Engineer: What is the target, and where is the site? I have these two chains to start from, the second being a 76-residue minibinder.
Target: MMNGPIEKIFRIMRLINSSNQPLNPREIADKTDMNIRTVQRLALHLTEEGLIDFGNRSNGYEFMKKGLKV
Starting binder: SEEEEESEDDSEIARIALRTARRVIVQIAEEDKIDLSADEVMALFMEALRVMLESGNIDDEPLIKKELRKVLKKLQ

Structure prediction before any mutation:
Amino acid sequence: MMNGPIEKIFRIMRLINSSNQPLNPREIADKTDMNIRTVQRLALHLTEEGLIDFGNRSNGYEFMKKGLKV
Amino acid sequence: SEEEEESEDDSEIARIALRTARRVIVQIAEEDKIDLSADEVMALFMEALRVMLESGNIDDEPLIKKELRKVLKKLQ
């Protein structure tokens, strides 16, 4: 219940973290065995938190290059 | 419509978990007066999610903070 969406987010992040290339939603869905609609929805949350970005004219998600400055 | 409602509930849980993780990470950075690289921020987010999964509690910020400080110490 509570762990389902957290596990899915974790799996998406782990996949993107291990990839040397941007991944599009279809690639993520295939590699995580998730519904593509779920991937798109959760990836938007990761984007909102500034962890990944769907780059300009890119067809894939990758880590943001910015850290946290205080 | 049930599928949409379940998806929205899952989306809300994911959003809360990510916001909680960010809040704890920011607290640590502010308390320690350090800048965190993109790689460090990502590692801390992943660790926060791992703690939530293992504990079964997305709201145990003291536990999350304790575990994140351990990871940060190793990264430095």

Analyst: The target is an HTH iclR-type domain-containing protein from Psychrobacter, possibly one domain of a longer chain. Such domains are best known as the DNA-binding part of transcription regulators. The site is a largely greasy helical surface, with I6, I9, F10 and M13 on one helix and L42 and L46 on another. Around it sit charged or polar residues, R41, H45 and E49, and a loop running from K65 to V70. The binder covers it with two helices. The structures are computed, and so is every verdict on whether a change helps, hurts or preserves binding; nothing here is measured.

Engineer: First design: A14F/R19Q/A38K/R50K. In helix 1, A14 packs on the target's I9 and R19 grazes its E49. A38, just before helix 2, rests on the target's K65 and K66, and R50 in helix 2 grazes F10. Does this leave binding intact?

Analyst: No, it is predicted to impair binding, so the start remains the best design so far. F14 spreads over the target's P5, I9, L42 and H45, while the binder's A17 loses I6. K38 still sits on K65 and K66, and like charges there may repel, but four mutations arrive together and none can be blamed alone.

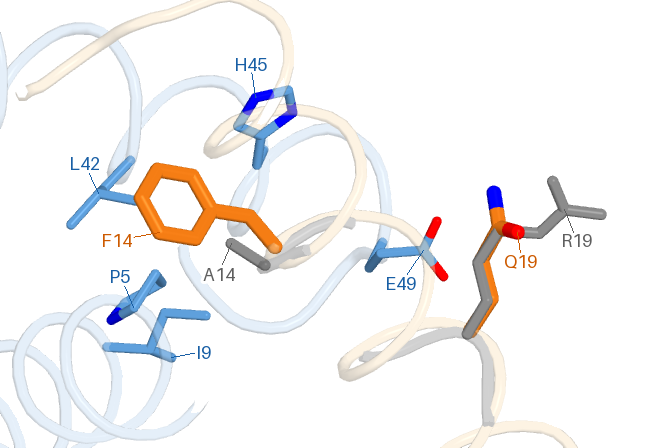
Close-up of A14F and R19Q, old side chains gray and new ones orange, with the target's P5, I9, L42, H45 and E49 in blue. In every panel, a dashed line is a polar contact in that particular model; the discussion ignores those that don't recur across predictions.

Engineer: Next, M42L/L49V, both in helix 2. M42 packs on the target's M13, L51 and F63, and L49 on its I6 and F10. True or false: this variant would outperform the best design so far.

Analyst: False, the two are predicted to tie, and the start stays in place. L42 now touches the target's N17 and F63, and V49 touches I9 and F10. A17 and L53 each let go of I6. Both mutations swap one nonpolar side chain for another, which probably explains the small effect.

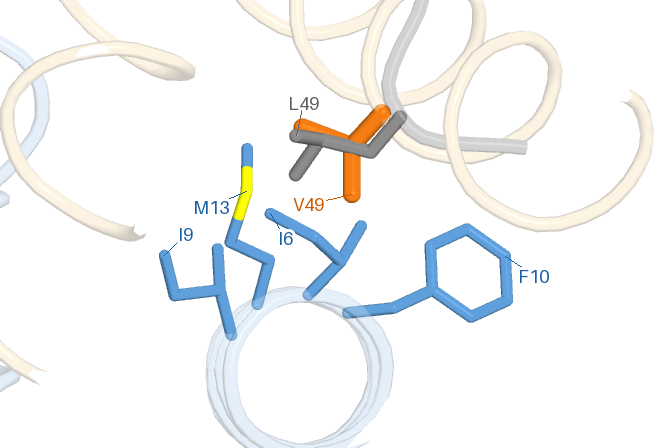
Close-up of L49V with the target's I6, I9, F10 and M13.

Engineer: Now E4Q/S11A/M46L/L53Y. E4 has no steady contact. S11, early in helix 1, packs on the target's R41 and hydrogen-bonds H45 through both backbone and side chain. In helix 2, M46 covers F10, M13 and R14, and L53 covers N3, I6, E7 and F10. Is it correct to say this outperforms the best design so far?

Analyst: Incorrect; it is predicted to underperform, and the start is kept. A11 holds on to R41 but loses both hydrogen bonds to H45. Y53 keeps N3 and E7 but gives up the greasy I6 and F10, while L46 adds N17. Those losses plausibly matter, though the design cannot say which mutation costs most.

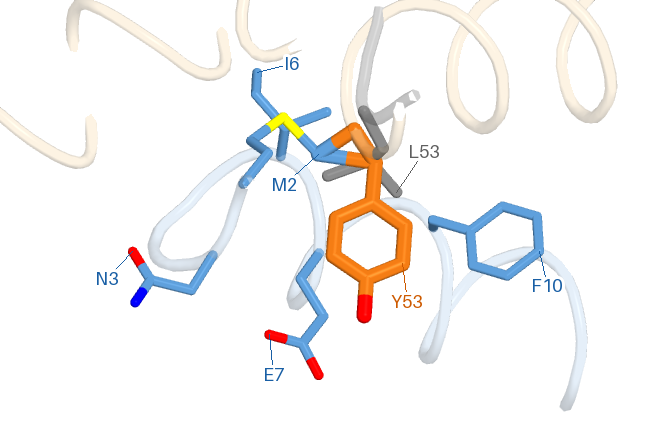
Close-up of L53Y with the target's M2, N3, I6, E7 and F10.

Engineer: Predict the consequence of E8D/M42F for target engagement. E8 in helix 1 has no steady contact, and M42 packs on the target's M13, L51 and F63.

Analyst: Probably no change in engagement, so the start carries on. F42 leaves F63 but touches M13, N17, L51 and K65, and the binder's D39 gains a salt bridge with K65. Position 42 remains nonpolar, which may be why the prediction barely moves.

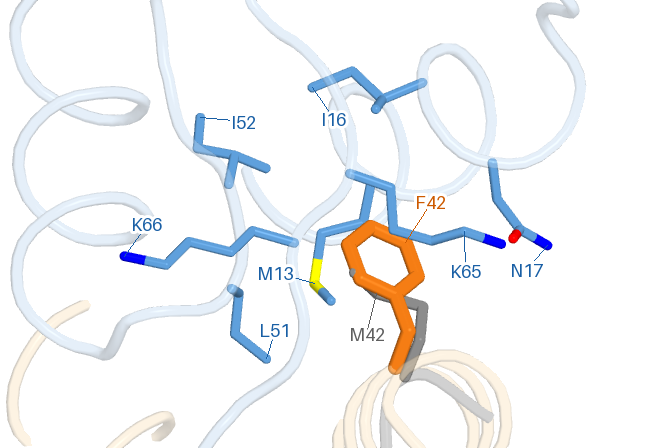
Close-up of M42F with the target's M13, I16, N17, L51, I52, K65 and K66.

Engineer: L36I on its own. L36 lies in the loop between the helices, packing on the target's L68 and pairing with it backbone to backbone. Does the mutation bring about stronger binding than that of the best design so far?

Analyst: No; predicted binding matches it, and L36 stays. I36 shifts its packing to the target's V70 and the backbone pairing disappears, but the binder's V41 picks up L68. One greasy contact seems to stand in for another.

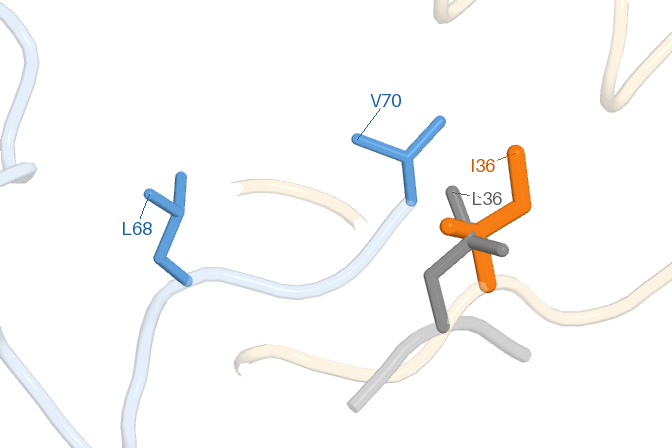
Close-up of L36I with the target's L68 and V70.

Engineer: E8D/L18F/L36E/I58V. E8 is idle. L18, mid-helix 1, packs on the target's I9, H45, L46 and E49. L36 has its L68 contacts, and I58, in the loop after helix 2, packs on I6. Describe the binding consequence.

Analyst: Decline, and a large one by prediction; the start is kept. The model no longer places the binder reliably, so there are no new contacts to read. A charge at position 36, facing greasy L68, is a plausible suspect, but L18F and I58V changed contact residues too.

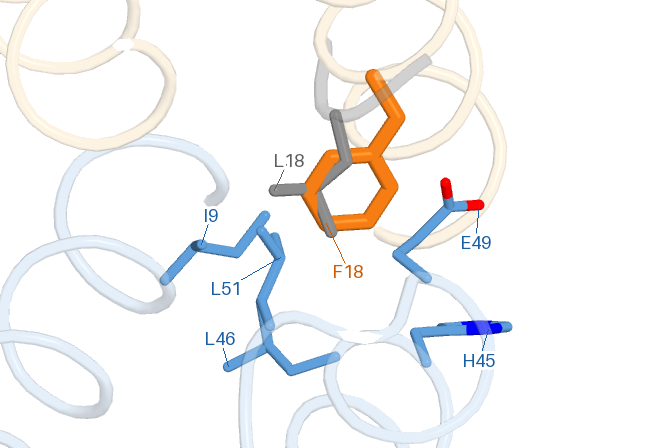
Close-up of L18F with the target's I9, H45, L46, E49 and L51.

Engineer: S11D/I13Y, both in helix 1. S11 packs on the target's R41 and hydrogen-bonds H45 twice, and I13 packs on P5 and I6. Does this leave binding intact?

Analyst: Yes, essentially untouched in the prediction, so neither mutation is carried forward. D11 forms a salt bridge with the target's R41 and a hydrogen bond to H45, though the backbone bond to H45 is lost. Y13 adds M2 to P5 and I6. The contacts look richer, and they don't explain the lack of a gain.

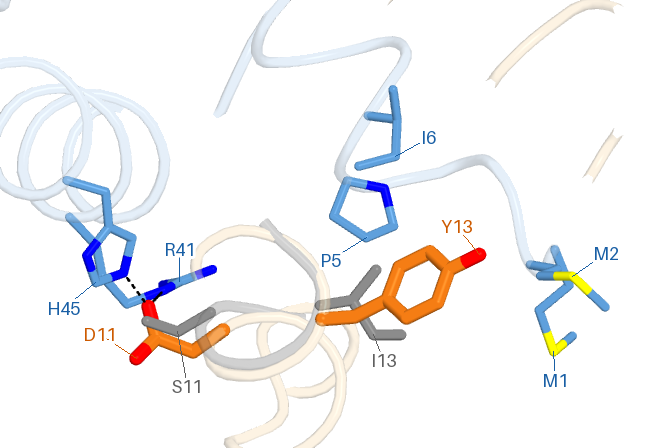
Close-up of S11D and I13Y with the target's M1, M2, P5, I6, R41 and H45.

Engineer: Still from the start, E6L/D10E/S11D/G56N. E6, in the loop before helix 1, has no steady contact. D10 packs on the target's P5, S11 is as before, and G56, in the loop after helix 2, grazes M2 and N3. True or false: this would outperform the best design so far.

Analyst: True, it is predicted to outperform it, and all four mutations are carried forward. L6 packs on the target's T38 and L42, E10 stays on P5, and D11 again pairs with R41 and H45. N56 finds no steady contact. The binder's E5 now reaches R37. Trading an idle charge for a greasy side chain beside L42 is a reasonable explanation, but the four are not separated, and S11D with I13Y only tied.

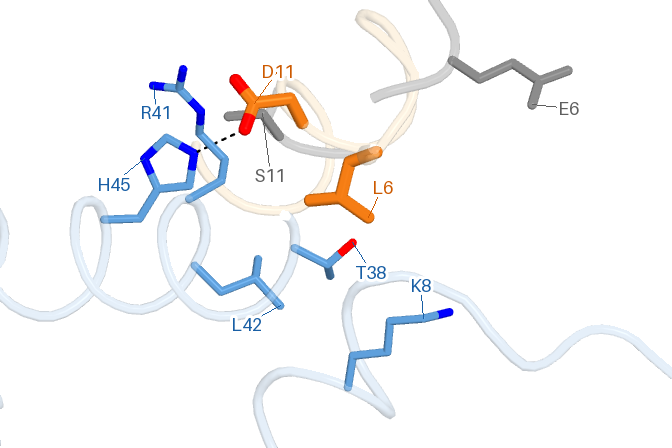
Close-up of S11D and E6L with the target's K8, T38, R41, L42 and H45.

Engineer: On that new best, I34F. I34 is in the loop between the helices and only grazes the target's V70. Is it correct to say that the variant outperforms the best design so far?

Analyst: Incorrect; predicted performance is on par, and I34 stays. F34 grazes L68 as well as V70, and the binder's R19 gains a salt bridge with E49. The larger ring still sits at the margin, which probably limits its effect.

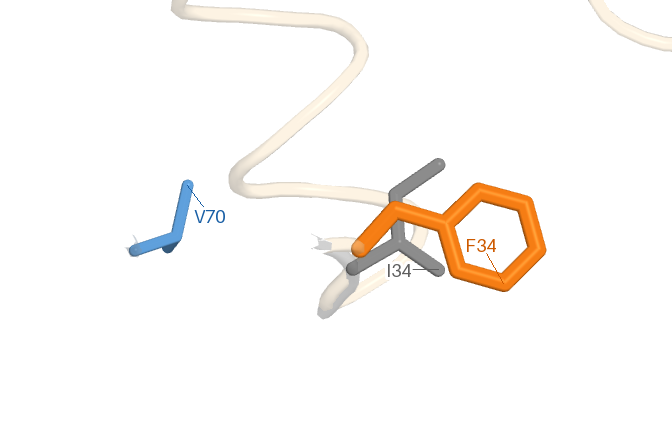
Close-up of I34F with the target's V70.

Engineer: Predict the consequence of E4R for target engagement. E4, in the loop ahead of helix 1, grazes the target's N35 and T38.

Analyst: Probably no change in engagement, so E4 is kept. R4 grazes the same two residues, and the binder's E30 loses V70. N35 and T38 are uncharged, so reversing the charge likely has little to act on.

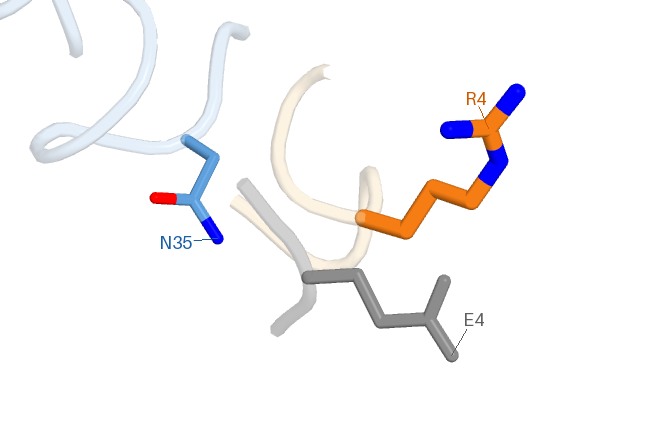
Close-up of E4R with the target's N35.

Engineer: A29I, late in helix 1, where A29 grazes the target's L68 and V70. Does it bring about stronger binding than that of the best design so far?

Analyst: No; predicted binding matches it, and A29 remains. I29 packs firmly on V70, and R22, V26 and V41 of the binder add contacts with L68 or V70. Meanwhile D35 loses its packing on K69 and its side-chain hydrogen bond to V70's backbone. The greasy gain and polar loss may cancel.

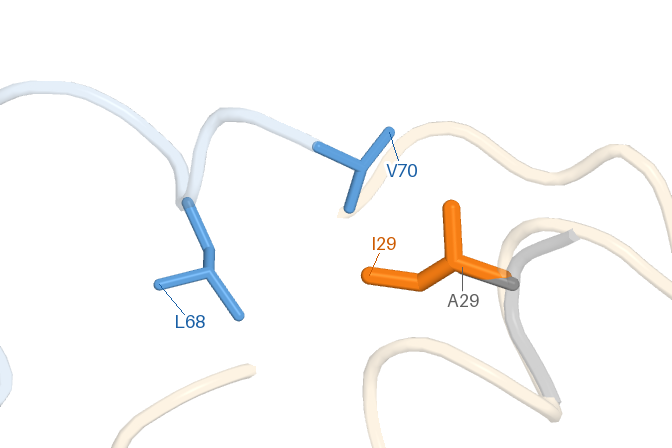
Close-up of A29I with the target's L68 and V70.

Engineer: A14M/E30I, both in helix 1. A14 grazes the target's P5, I9, L42 and H45, while E30 packs on V70. The binding consequence?

Analyst: Decline, as predicted, so neither is adopted. M14 packs on P5, K8, I9, L42 and H45, yet I30 merely grazes V70. A14F also sat in a weaker design, so position 14 may be too tight for a large side chain, though other mutations came along both times.

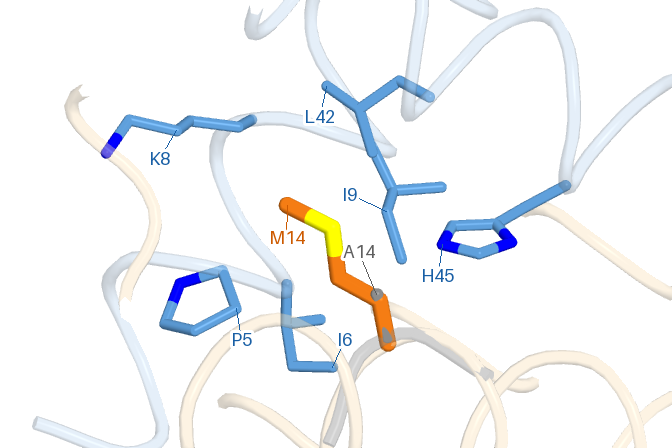
Close-up of A14M with the target's P5, I6, K8, I9, L42 and H45.

Engineer: I34V, at the loop position that grazes the target's V70. Does it leave binding intact?

Analyst: Yes, essentially untouched by prediction, and I34 stays. V34 grazes V70 just as I34 did, while E30 loses its contact there. The change in size is small and the position is peripheral.

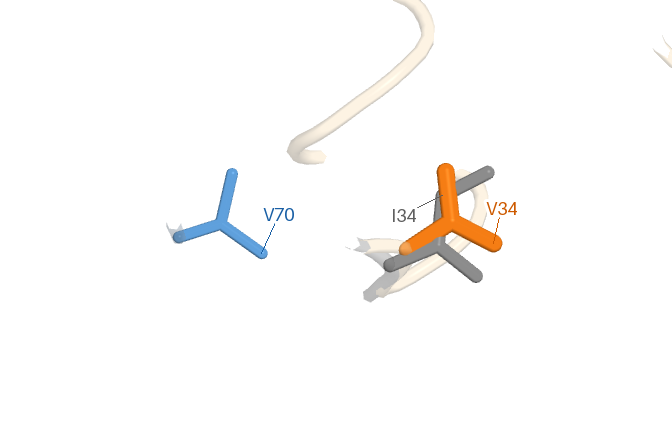
Close-up of I34V with the target's V70.

Engineer: E30L/F45Y. E30 packs on the target's V70, and F45, in helix 2, on M13 and L51. True or false: this would outperform the best design so far.

Analyst: True, it is predicted to do better, and both mutations are carried forward. L30 keeps V70, Y45 keeps L51 but drops M13, and L18 regains E49. An uncharged leucine plausibly suits V70 better than glutamate does, but F45Y came with it, so the credit is shared.

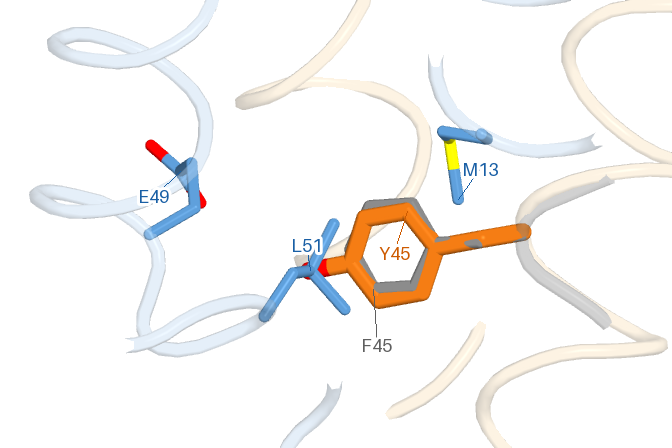
Close-up of F45Y with the target's M13, E49 and L51.

Engineer: K33R/D39E/L53I/N56G on the updated design. K33 grazes the target's V70, D39 at the start of helix 2 has no steady contact, L53 packs on N3, I6 and E7, and N56 grazes M2 and N3. Is it correct to say this outperforms the best design so far?

Analyst: Incorrect; performance is predicted to be on par, and nothing changes hands. I53 trades N3 for F10 while keeping I6 and E7. R33 still grazes V70, and E39 and G56 have no steady contact. Charge is preserved at 33 and 39 and greasiness at 53, which fits a tie.

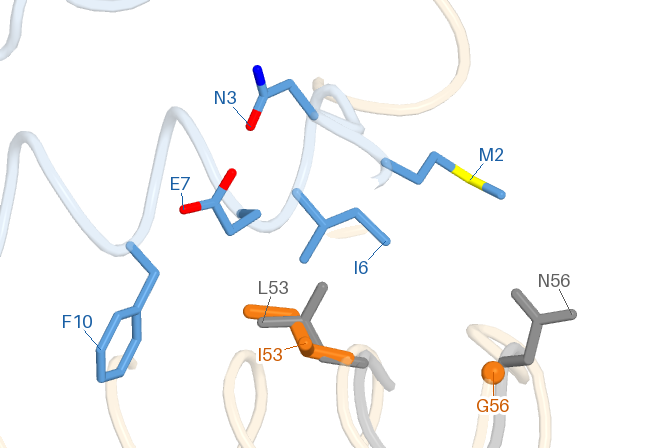
Close-up of L53I and N56G with the target's M2, N3, I6, E7 and F10.

Engineer: Predict the consequence of M42P for target engagement. M42 is in the first turn of helix 2 and packs on the target's N17 and F63.

Analyst: Probably stronger engagement, and P42 is carried forward. It touches only F63, while Y45 regains M13. The contacts hardly explain the gain. Proline is rigid and well tolerated in a helix's first turn, so a steadier binder is one possible reason.

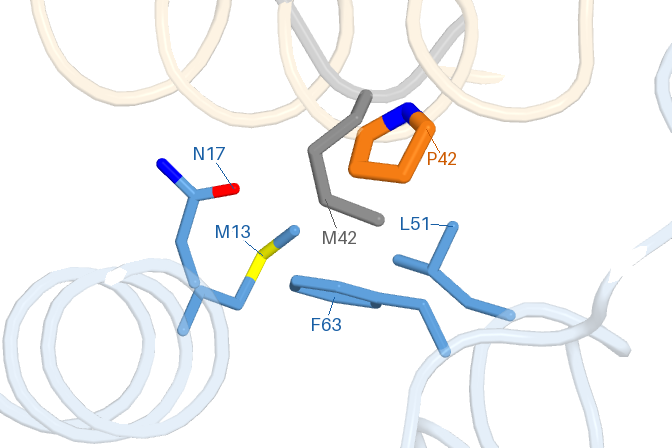
Close-up of M42P with the target's M13, N17, L51 and F63.

Engineer: E10K/D11I/A29M/L36F. E10 packs on the target's P5; D11 pairs with R41 and H45; A29 grazes L68 and V70; L36 packs on L68 and pairs with its backbone. Does this bring about stronger binding than that of the best design so far?

Analyst: No, predicted binding weakens, and all four are dropped. I11 touches R41, L42 and H45 but has neither the salt bridge nor the hydrogen bond. K10 stays on P5, M29 packs on L68, K69 and V70, and F36 keeps only the backbone pairing. L30 loses V70. Losing the charge pairing with R41 is a likely contributor, not a proven one.

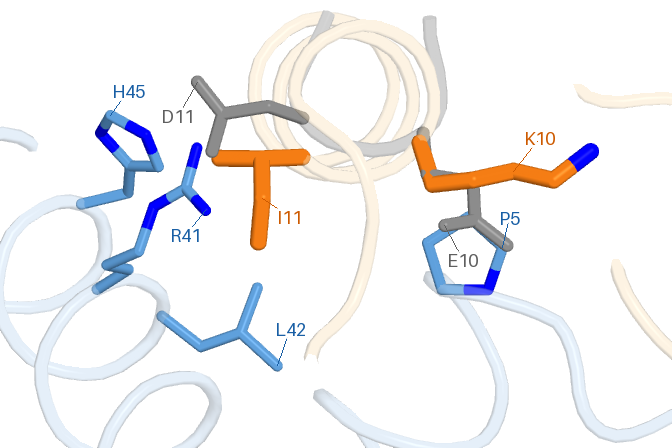
Close-up of D11I and E10K with the target's P5, R41, L42 and H45.

Engineer: L36F alone, then, with L36 making the same L68 contacts. The binding consequence?

Analyst: None, by prediction, so L36 stays. F36 keeps both the packing and the backbone pairing with L68. D35 loses its hydrogen bond to V70's backbone, while E3 gains a salt bridge with the target's K8. The position stays nonpolar, which fits the tie.

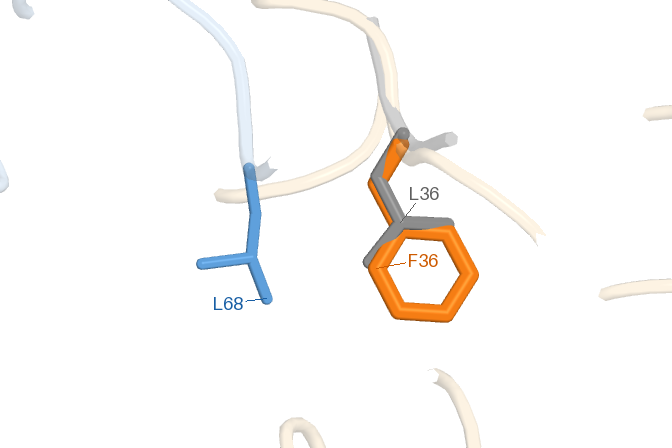
Close-up of L36F with the target's L68.

Engineer: Y45K/M46I, neighbours in helix 2. Y45 packs on the target's M13 and L51, and M46 on F10, M13, R14 and N17. Does this leave binding intact?

Analyst: No, it is predicted to impair binding, and both are rejected. K45 gains a salt bridge with the target's E49 and a side-chain hydrogen bond to its backbone, but loses M13. I46 keeps only F10 and M13. Elsewhere I13 loses I6, L18 loses I9 and L30 loses V70. The new polar contacts apparently don't repay the lost greasy ones.

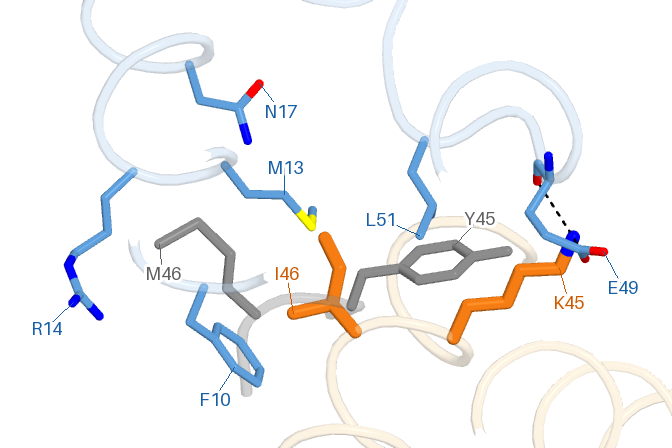
Close-up of M46I and Y45K with the target's F10, M13, R14, N17, E49 and L51.

Engineer: Which design stands as the overall best?

Analyst: The one carrying E6L/D10E/S11D/E30L/M42P/F45Y/G56N, predicted to bind far better than the start.
Final design: SEEEELSEDEDEIARIALRTARRVIVQIALEDKIDLSADEVPALYMEALRVMLESNNIDDEPLIKKELRKVLKKLQ

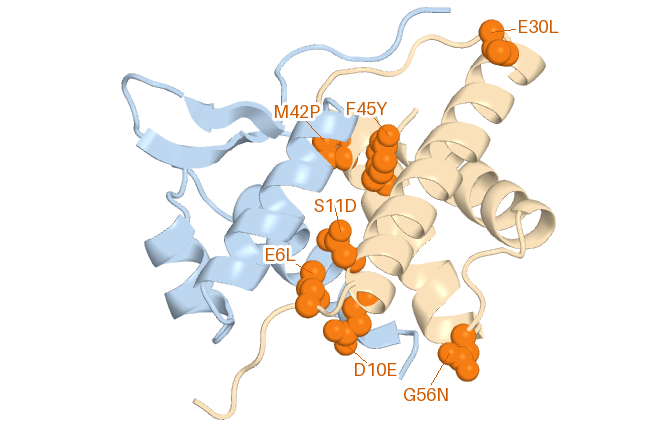
The whole final complex, target pale blue and binder pale orange, with side chains that differ from the start as orange spheres.

Engineer: So what does this target want from a binder?

Analyst: The predictions favor a greasy core. L18, M46, L49 and L53 cover the target's I6, I9, F10 and M13, and nonpolar side chains belong there. Position 53 accepts isoleucine, whereas tyrosine there appeared in a weaker design. Both replacements of M46, leucine and isoleucine, also came in weaker designs, so methionine is the safer choice.

Around that core, chemistry should match the neighbour. Aspartate at 11 suits R41 and H45; alanine and isoleucine there came in weaker designs, though aspartate's own benefit was never isolated. Leucine at 6 beside L42 and leucine at 30 against V70 are favored, each with the doubt that other mutations came along. Position 36 tolerates leucine, isoleucine or phenylalanine against L68, while glutamate there was part of the worst collapse.

Proline at 42 is the one gain isolated to a single mutation. Tyrosine at 45 is favored over lysine, with the same caution about partners. Avoid large side chains at 14 and, more tentatively, a lysine at 38 beside K65 and K66. Positions 4 and 34 matter little in the changes tried, so effort is better spent elsewhere.